The target is the P pilus assembly/Cpx signaling pathway, periplasmic inhibitor/zinc-resistance associated protein of Xanthocytophaga, or possibly one domain of it.

Target sequence: MKKVILNILMGLMVIGVSMAQQRMPRTPEQRAEMQTKRLTKEITLTADQQTQVKNILLSRAIKVDSLRADQTMDKSQRMQQLKAIKDEGDVSIQKVLSPEQYKKYLDLQEEQMDKVQQRRQSRQ

Starting antibody Fv, with the heavy and light chains each numbered sequentially: VH: QVQLQQSGTELKKPGASVKISCKATGYTFTRQFFEWIKQRPGHGLEWIGEILPLTGSTNYNENFKGKATFTANTSSNTVYMQLSSLTSEDSAVYYCARLNLLKGMYYWGQGTLVTVSA VL: DIVMTQSQKFMSTSVGDRVSVTCKASQNIDNYLAWYQEKPGQSPKTLIYSATNRYSGVPDRFTGSASGTDFTLTITNVQSEDLAEYFCQQLYSGPYTFGGGTKLEIK

This is the structural model for those sequences.
């Protein structure tokens, strides 16, 4: 009885450690998956759209990671290229979505940017 | 929070063209759909079309194809509508608006009066 | 194209009255319906978005409602400053069409 309870508690601690390790940087695949799930819920993506959007977001996430690992750029150059990668991805997503889905996609991004700015201001 | 400033009143002769500007504030200019609307007495409000500056993508109401042309200048945060081959039926107030489709609403410009007379 | 019909082109009322402006869509548009107020010499202002939501700063005497494809803007306790033209617009699918407008006159 005591050994079984201890093994159950050790199993829960292993689960807890795994959850703490999920706070480490996510992979490009994990980030693309999370973003695709949110878009599916918010703008009702079809299965074909989910596949195509995920692939576009994965390609973008890989480019962003490669850019951030590049030690040869200054901050201004990095920000300019991050913008270009984002713009390229959004152009690609436009080809996959209906006109109304795409308009909502862009509005969701603007809403998220507003929330990020509000969090930064509230920390001051 | 989005503010739109349109160019001033235009007086034109039939057969001329006119280019109306709409300057936007905000850091998300390229990611906003800008709408164009015609208001003529007795005809209410007519949707002309829209432009997305990020891609240059345009959608026109069929009734305005060949009449209206949209362009954007991302360095000045300005969208334009050109009306060609003006007739008296083009005399109207023209609005630009910024679309937020997630909410389902417009942020309106102040309007531009165009008068076409011989 | 989705046709938006405002069957009443003119309405006349008195201060303190209750009036209803109607708008009918030719097909289902869910809640993608906006109401605008255009006062003389001013640009249109958003009153109601998503059929029922008041825009910021709009008095609560303005109420939007919907039943199927029938949409209503109700103004209670009408004020003299409510002298305007009222338009509906569908934002369900492009082209984003408008109703013909309803001019509200105050006696």
């Amino acid at each position: 009885m005591k050994k079984v309870i201890l093994n159950i508690l050790m199993g829960l601690m292993v689960i807890g450690v795994s959850m703490a390790q999920q706070r480490m940087p996510r992979t490009p695949e994990q980030r693309a998956e999370m973003q695709t799930k949110r878009l599916t819920k918010e703008i009702t993506l079809t299965a074909d759209q989910q596949t195509q959007v995920k692939n576009i977001l994965l390609s973008r996430a890989i480019k962003v990671d490669s850019l951030r690992a590049d030690q040869t750029m200054d901050k201004s150059q990095r920000m300019q290229q991050l913008k270009a990668i984002k713009d390229e991805g959004d152009v690609s997503i436009q080809k996959v979505l209906s006109p109304e889905q795409y308009k909502k996609y862009l509005d969701l991004q603007e809403e998220q940017m507003d929330k990020v700015q509000q969090r930064r201001q509230s920390r001051q | 929070q989005v503010q739109l400033q349109q160019s001033g009143t235009e007086l034109k002769k039939p057969g001329a063209s006119v280019k109306i500007s709409c300057k936007a504030t905000g850091y998300t200019f390229t990611r906003q759909f800008f709408e164009w609307i015609k208001q003529r007495p007795g005809h209410g409000l007519e949707w002309i079309g829209e432009i997305l500056p990020l891609t240059g993508s345009t959608n026109y109401n069929e009734n305005f194809k060949g009449k209206a042309t949209f362009t954007a200048n991302t360095s000045s945060n300005t969208v334009y509508m050109q009306l060609s081959s003006l007739t008296s039926e083009d005399s109207a107030v023209y609005y630009c608006a910024r679309l937020n489709l997630l909410k389902g609403m417009y942020y309106w410009g102040q309007g531009t009066l165009v008068t076409v007379s011989a | 194209d989705i046709v938006m019909t405002q069957s009443q082109k003119f309405m006349s009322t008195s201060v303190g009255d209750r009036v209803s402006v109607t708008c009918k869509a030719s097909q289902n548009i869910d809640n993608y319906l906006a109401w605008y107020q255009e006062k003389p010499g001013q640009s249109p202002k958003t009153l109601i978005y998503s059929a029922t939501n008041r825009y910021s700063g709009v008095p609560d005497r303005f109420t939007g409602s919907a039943s199927g494809t029938d949409f209503t803007l109700t103004i209670t306790n009408v004020q003299s400053e409510d002298l305007a033209e009222y338009f509906c617009q569908q934002l369900y699918s492009g082209p984003y069409t408008f109703g013909g407008g309803t001019k509200l006159e105050i006696k």

Every structure and every effect on binding described here is a computational prediction, not a measurement.

The first round makes the substitution heavy T28K in CDR-H1, where the threonine lies against target E110 and forms a hydrogen bond with it. The variant is predicted to bind about as well as the starting design, which remains the template. The lysine bonds to the backbone of target E110, touches M113 and forms a salt bridge with D114. The added charge pair may be worth little because an exposed, flexible side chain gives up water and freedom of movement to make it.

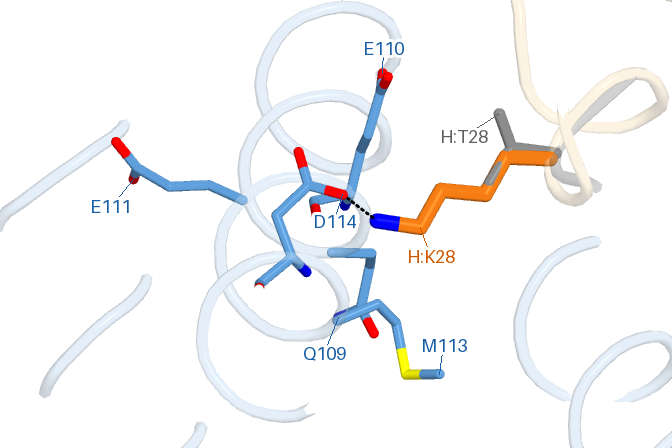
Heavy T28K near target E110, M113 and D114, with the old side chain in gray, the new one in orange and target residues in blue. Dashes in these pictures mark polar contacts in a single prediction; a bond that most other predictions lack is treated as absent in the text.

Heavy L54I alters a CDR-H2 leucine that rests against target D87. Predicted affinity falls sharply, and the template is unchanged. The isoleucine finds no stable contact, heavy F33 and L52 both lose target Y102, and heavy S57 loses its hydrogen bond to target Q94, although heavy Q32 gains one to target D107. Isoleucine is the same size as leucine but branches closer to the backbone, so a poor fit of shape probably shifts the neighboring loops.

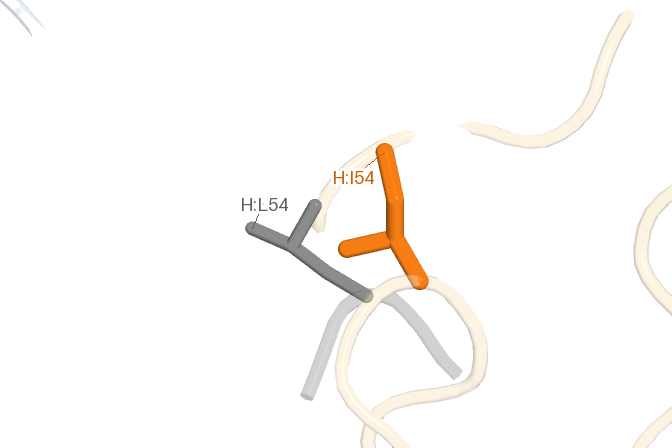
Heavy L54I, with the old binder laid onto the new pose and no target residue close enough to be drawn.

Heavy R98Y replaces the CDR-H3 arginine that forms salt bridges with target D107 and E110. Computed binding moves neither up nor down to any real degree, and the template keeps its arginine. The tyrosine makes a hydrogen bond to target E110. A neutral donor apparently serves here about as well as a positive charge.

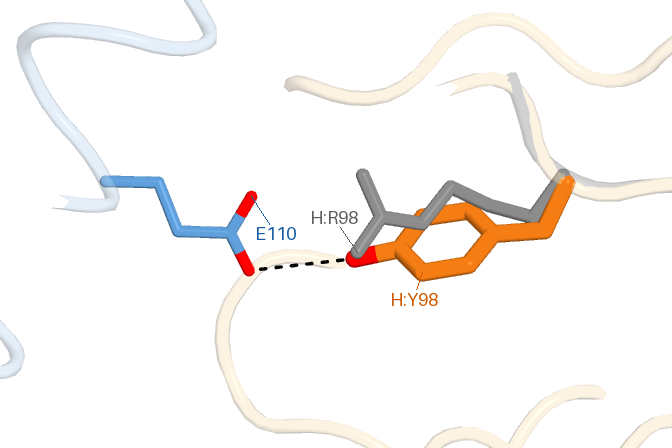
Heavy R98Y beside target E110, with the old binder laid onto the new pose.

Heavy R31K concerns a CDR-H1 arginine that pairs with target D87 and D90 while pressing against the similarly charged target K86. The prediction for binding is a gain, and the variant becomes the template. Lysine keeps the salt bridges and is still near target K86, but no longer lies against it. Its smaller charged tip may satisfy the aspartates with less crowding of their positive neighbor.

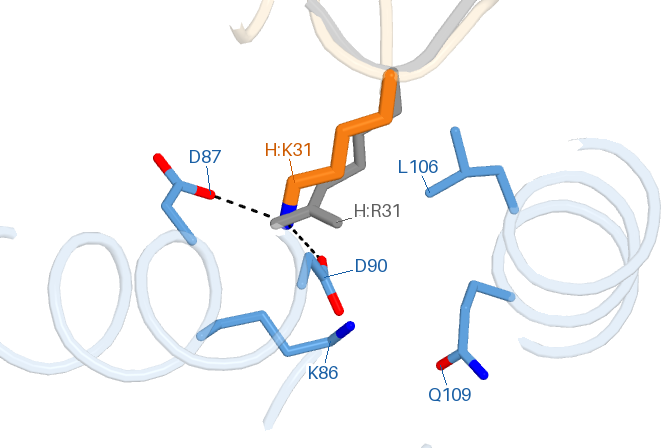
Heavy R31K among target K86, D87, D90 and L106.

The next round combines heavy Y27D, S57R and L99G with light Y32F. In the template, heavy Y27 touches target D114 and Q117, heavy S57 grazes target Q94, heavy L99 lies along target K103, and light Y32 leans on target K104 and hydrogen-bonds to it. Modelled engagement of the target is greatly reduced, and the set is dropped. No reliable pose emerges, so the new contacts are unknown. Stripping a side chain from beside target K103, removing the hydroxyl that meets K104 and placing an acid near D114 are all plausible costs, but none can be singled out.

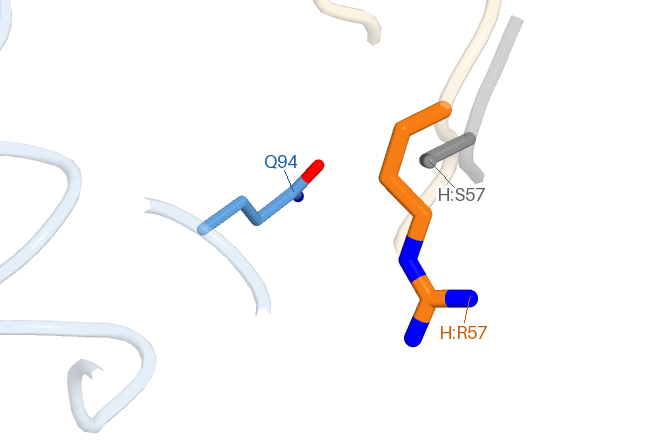
Heavy S57R near target Q94, with the variant laid onto the earlier design's pose.

Heavy L54F returns to the CDR-H2 leucine, which in this template touches target D87 and V91. The substitution registers as a predicted gain in affinity and is carried forward. The ring covers target D90 as well as D87 and V91, while contact with target L106 passes from heavy F33 to heavy K31. Taken with the isoleucine result, this suggests that the site favors a hydrophobic side chain that is narrow at its base and extends across the helix surface.

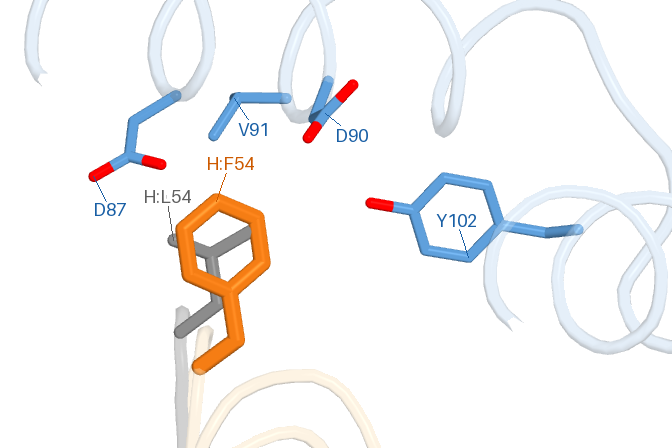
Heavy L54F with target D87, D90, V91 and Y102.

Light G94A adds a methyl group to a CDR-L3 glycine whose backbone forms a hydrogen bond with target E100. The variant is expected to be just about as able to bind, and the template stays as it is. The bond persists, and heavy T28 picks up a contact with target M113. Because light position 94 works through its main chain, a small side chain probably makes little difference.

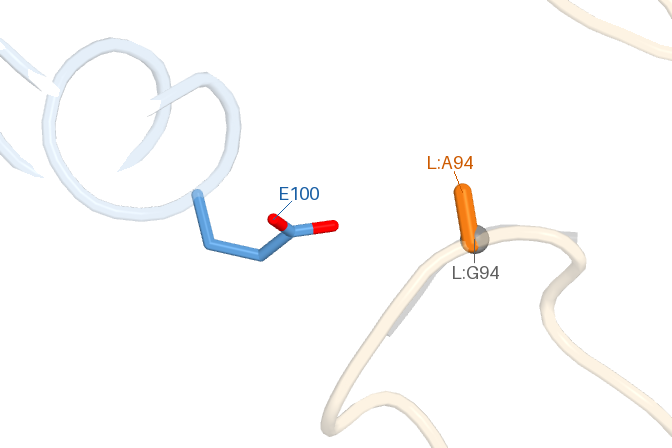
Light G94A beside target E100.

Heavy F33I exchanges a CDR-H1 ring that lies against target K103 for a branched aliphatic group. Computed affinity worsens, and the phenylalanine is retained. Isoleucine still reaches target K103, but heavy L99 no longer does. The ring may help to hold the surrounding side chains against the long hydrocarbon stem of that lysine.

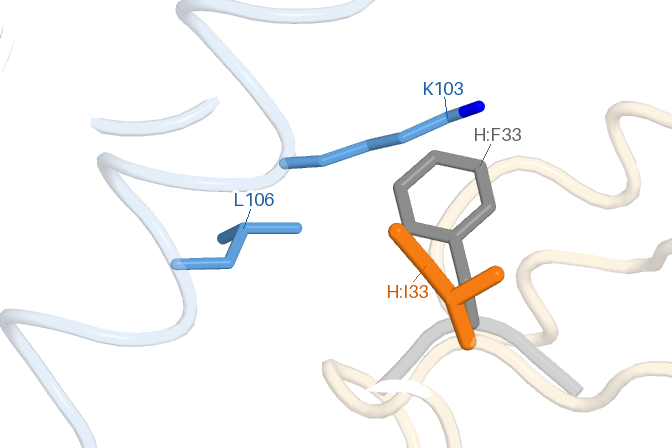
Heavy F33I with target K103 and L106.

Heavy Y27K, F33Y and N100F then enter together with light G94A. Beforehand, heavy Y27 touches target M113, heavy F33 meets target K103, heavy N100 rests on target D107, and the light G94 backbone bonds to target E100. The predicted direction for binding is upward, and all four substitutions pass into the template. Heavy K27 has no lasting contact, while the other three new residues keep the partners of the old ones, so the contacts do not explain the gain. Light G94A was neutral alone, which points toward the heavy substitutions without showing which of them matters.

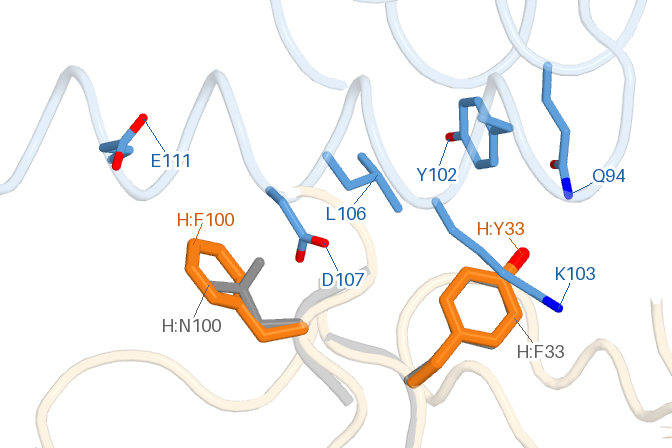
Heavy F33Y and N100F with target Y102, K103, L106 and D107.

Light S93Y enlarges a CDR-L3 serine that only brushes target E100. The binding prediction is essentially no change, and the serine stays. The tyrosine does settle against target E100, but covering more of a charged, probably exposed side chain seems to bring little benefit.

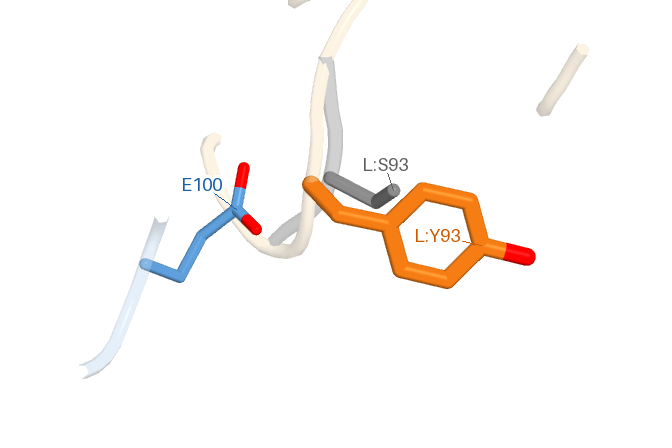
Light S93Y beside target E100.

Another round joins heavy K31R, L52G and L101Y with light S93N. Heavy K31 pairs with target D87 and D90 near K86, and both it and heavy L52 touch target L106. Heavy L101 lies across target E100, K103 and K104 with a backbone hydrogen bond to D107, and light S93 skims target E100. Predicted engagement falls far below that of the template, which is kept.

The new residues at heavy 31, heavy 101 and light 93 preserve the earlier contacts, but heavy G52 makes no steady one. Heavy R98 loses its salt bridges, and heavy T55 gains a hydrogen bond to target Q94. Glycine may leave a gap over target L106 and loosen CDR-H2, and arginine was already the less favored residue at heavy 31, though the round cannot apportion the loss.

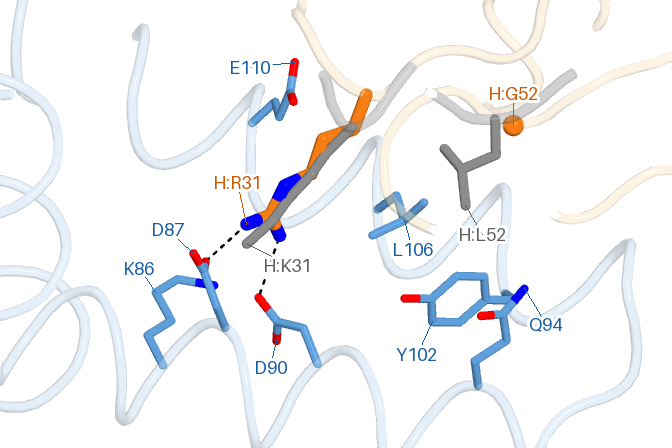
Heavy K31R and L52G with target K86, D87, D90, Y102 and L106.

Heavy E50W puts a large ring in place of the CDR-H2 glutamate that forms a salt bridge with target K103. The model signals a large loss of affinity, and the glutamate remains. Tryptophan lies against target K103, which now pairs with heavy E35, and heavy L52 gains contact with target Y102. Neither makes up the deficit. The lysine is closely surrounded by binder residues and probably needs a well-placed countercharge, and the bulk of tryptophan may add strain.

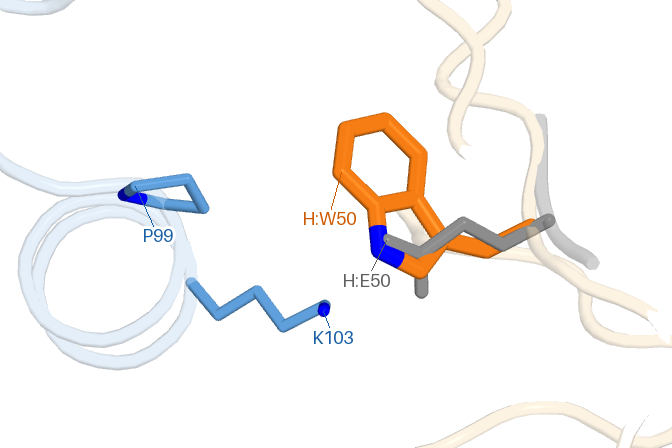
Heavy E50W with target P99 and K103.

Heavy T55S and L101P are tried with light Y92R and A94S. Heavy T55 is in marginal contact with target Q94, as light Y92 is with target E100. Heavy L101 spans target E100, K103 and K104 and bonds through its backbone to D107, while the light A94 backbone bonds to target E100. The variant is predicted to be less able to bind and is set aside.

Light R92 and S94 behave like their predecessors, and heavy S55 and S57 form hydrogen bonds with target Q94. Heavy L52 also gains target Y102, and heavy L102 gains target K104. Heavy P101, however, loses target E100 and the backbone bond to D107, and heavy R98 and F100 let go of that aspartate too. Proline has no amide hydrogen to donate, which makes it a likely cause, although it is not tested alone.

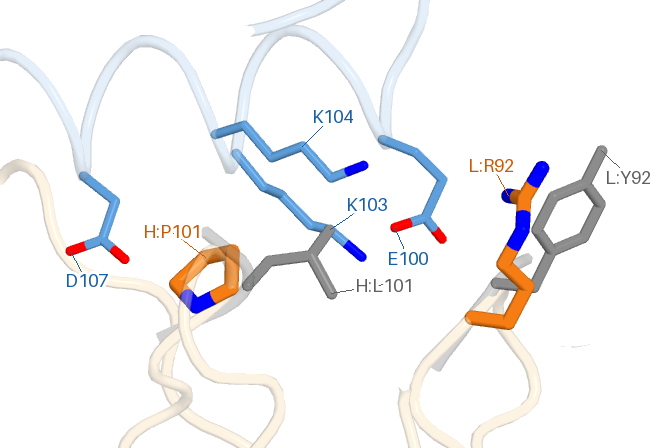
Heavy L101P and light Y92R with target E100, K103, K104 and D107.

Heavy R98K revisits the arginine that bridges to target D107 and E110. Computed affinity is roughly maintained, and the template is unchanged. Lysine pairs with target E110 only. Like the tyrosine tried earlier, it gives up target D107 at no evident cost, so that salt bridge appears dispensable.

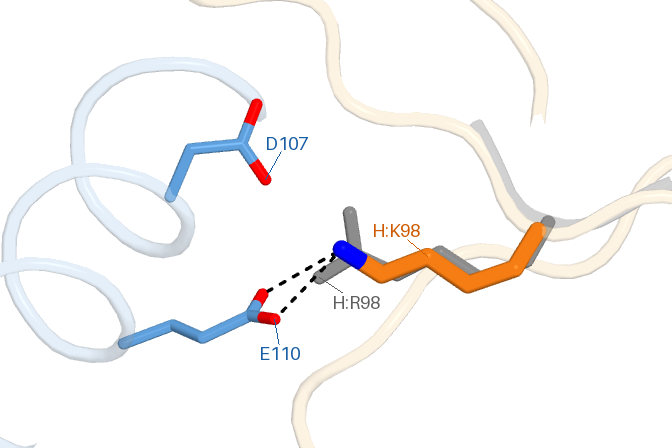
Heavy R98K with target D107 and E110.

The best design overall carries heavy Y27K, R31K, F33Y, L54F and N100F with light G94A. It has a confidently modelled interface and is predicted to bind far better than the starting design.

Its sequence: VH: QVQLQQSGTELKKPGASVKISCKATGKTFTKQYFEWIKQRPGHGLEWIGEILPFTGSTNYNENFKGKATFTANTSSNTVYMQLSSLTSEDSAVYYCARLFLLKGMYYWGQGTLVTVSA VL: DIVMTQSQKFMSTSVGDRVSVTCKASQNIDNYLAWYQEKPGQSPKTLIYSATNRYSGVPDRFTGSASGTDFTLTITNVQSEDLAEYFCQQLYSAPYTFGGGTKLEIK

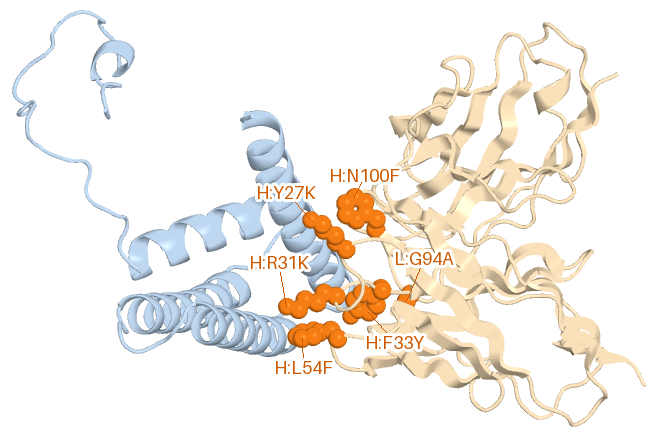
The final complex, with the target in pale blue, the binder in pale orange and the side chains that differ from the start as orange spheres.

The predictions favor a binder that covers the target's helical surface from K86 to E110 and encloses K103. That lysine is best met by an acid at heavy 50 and an aromatic ring at heavy 33, with leucines alongside at heavy 99 and 101. The target patch of D87, D90 and V91 prefers lysine to arginine at heavy 31, and phenylalanine to leucine at heavy 54. The best design also keeps backbone hydrogen bonds from heavy 101 and 102 to target D107, heavy L52 against target L106, and light Y32 and Y96 bonded to target K104, E100 and K103, though none of these is tested in isolation.

Heavy 28 and 98 and light 93 and 94 tolerate the single substitutions tried, and extra contacts with target D114 or E100 bring no clear predicted gain. The predictions argue against isoleucine at heavy 33 or 54 and against tryptophan in place of the acid at heavy 50. With less certainty, because they appear only in combinations, they also disfavor glycine at heavy 52 or 99 and proline at heavy 101.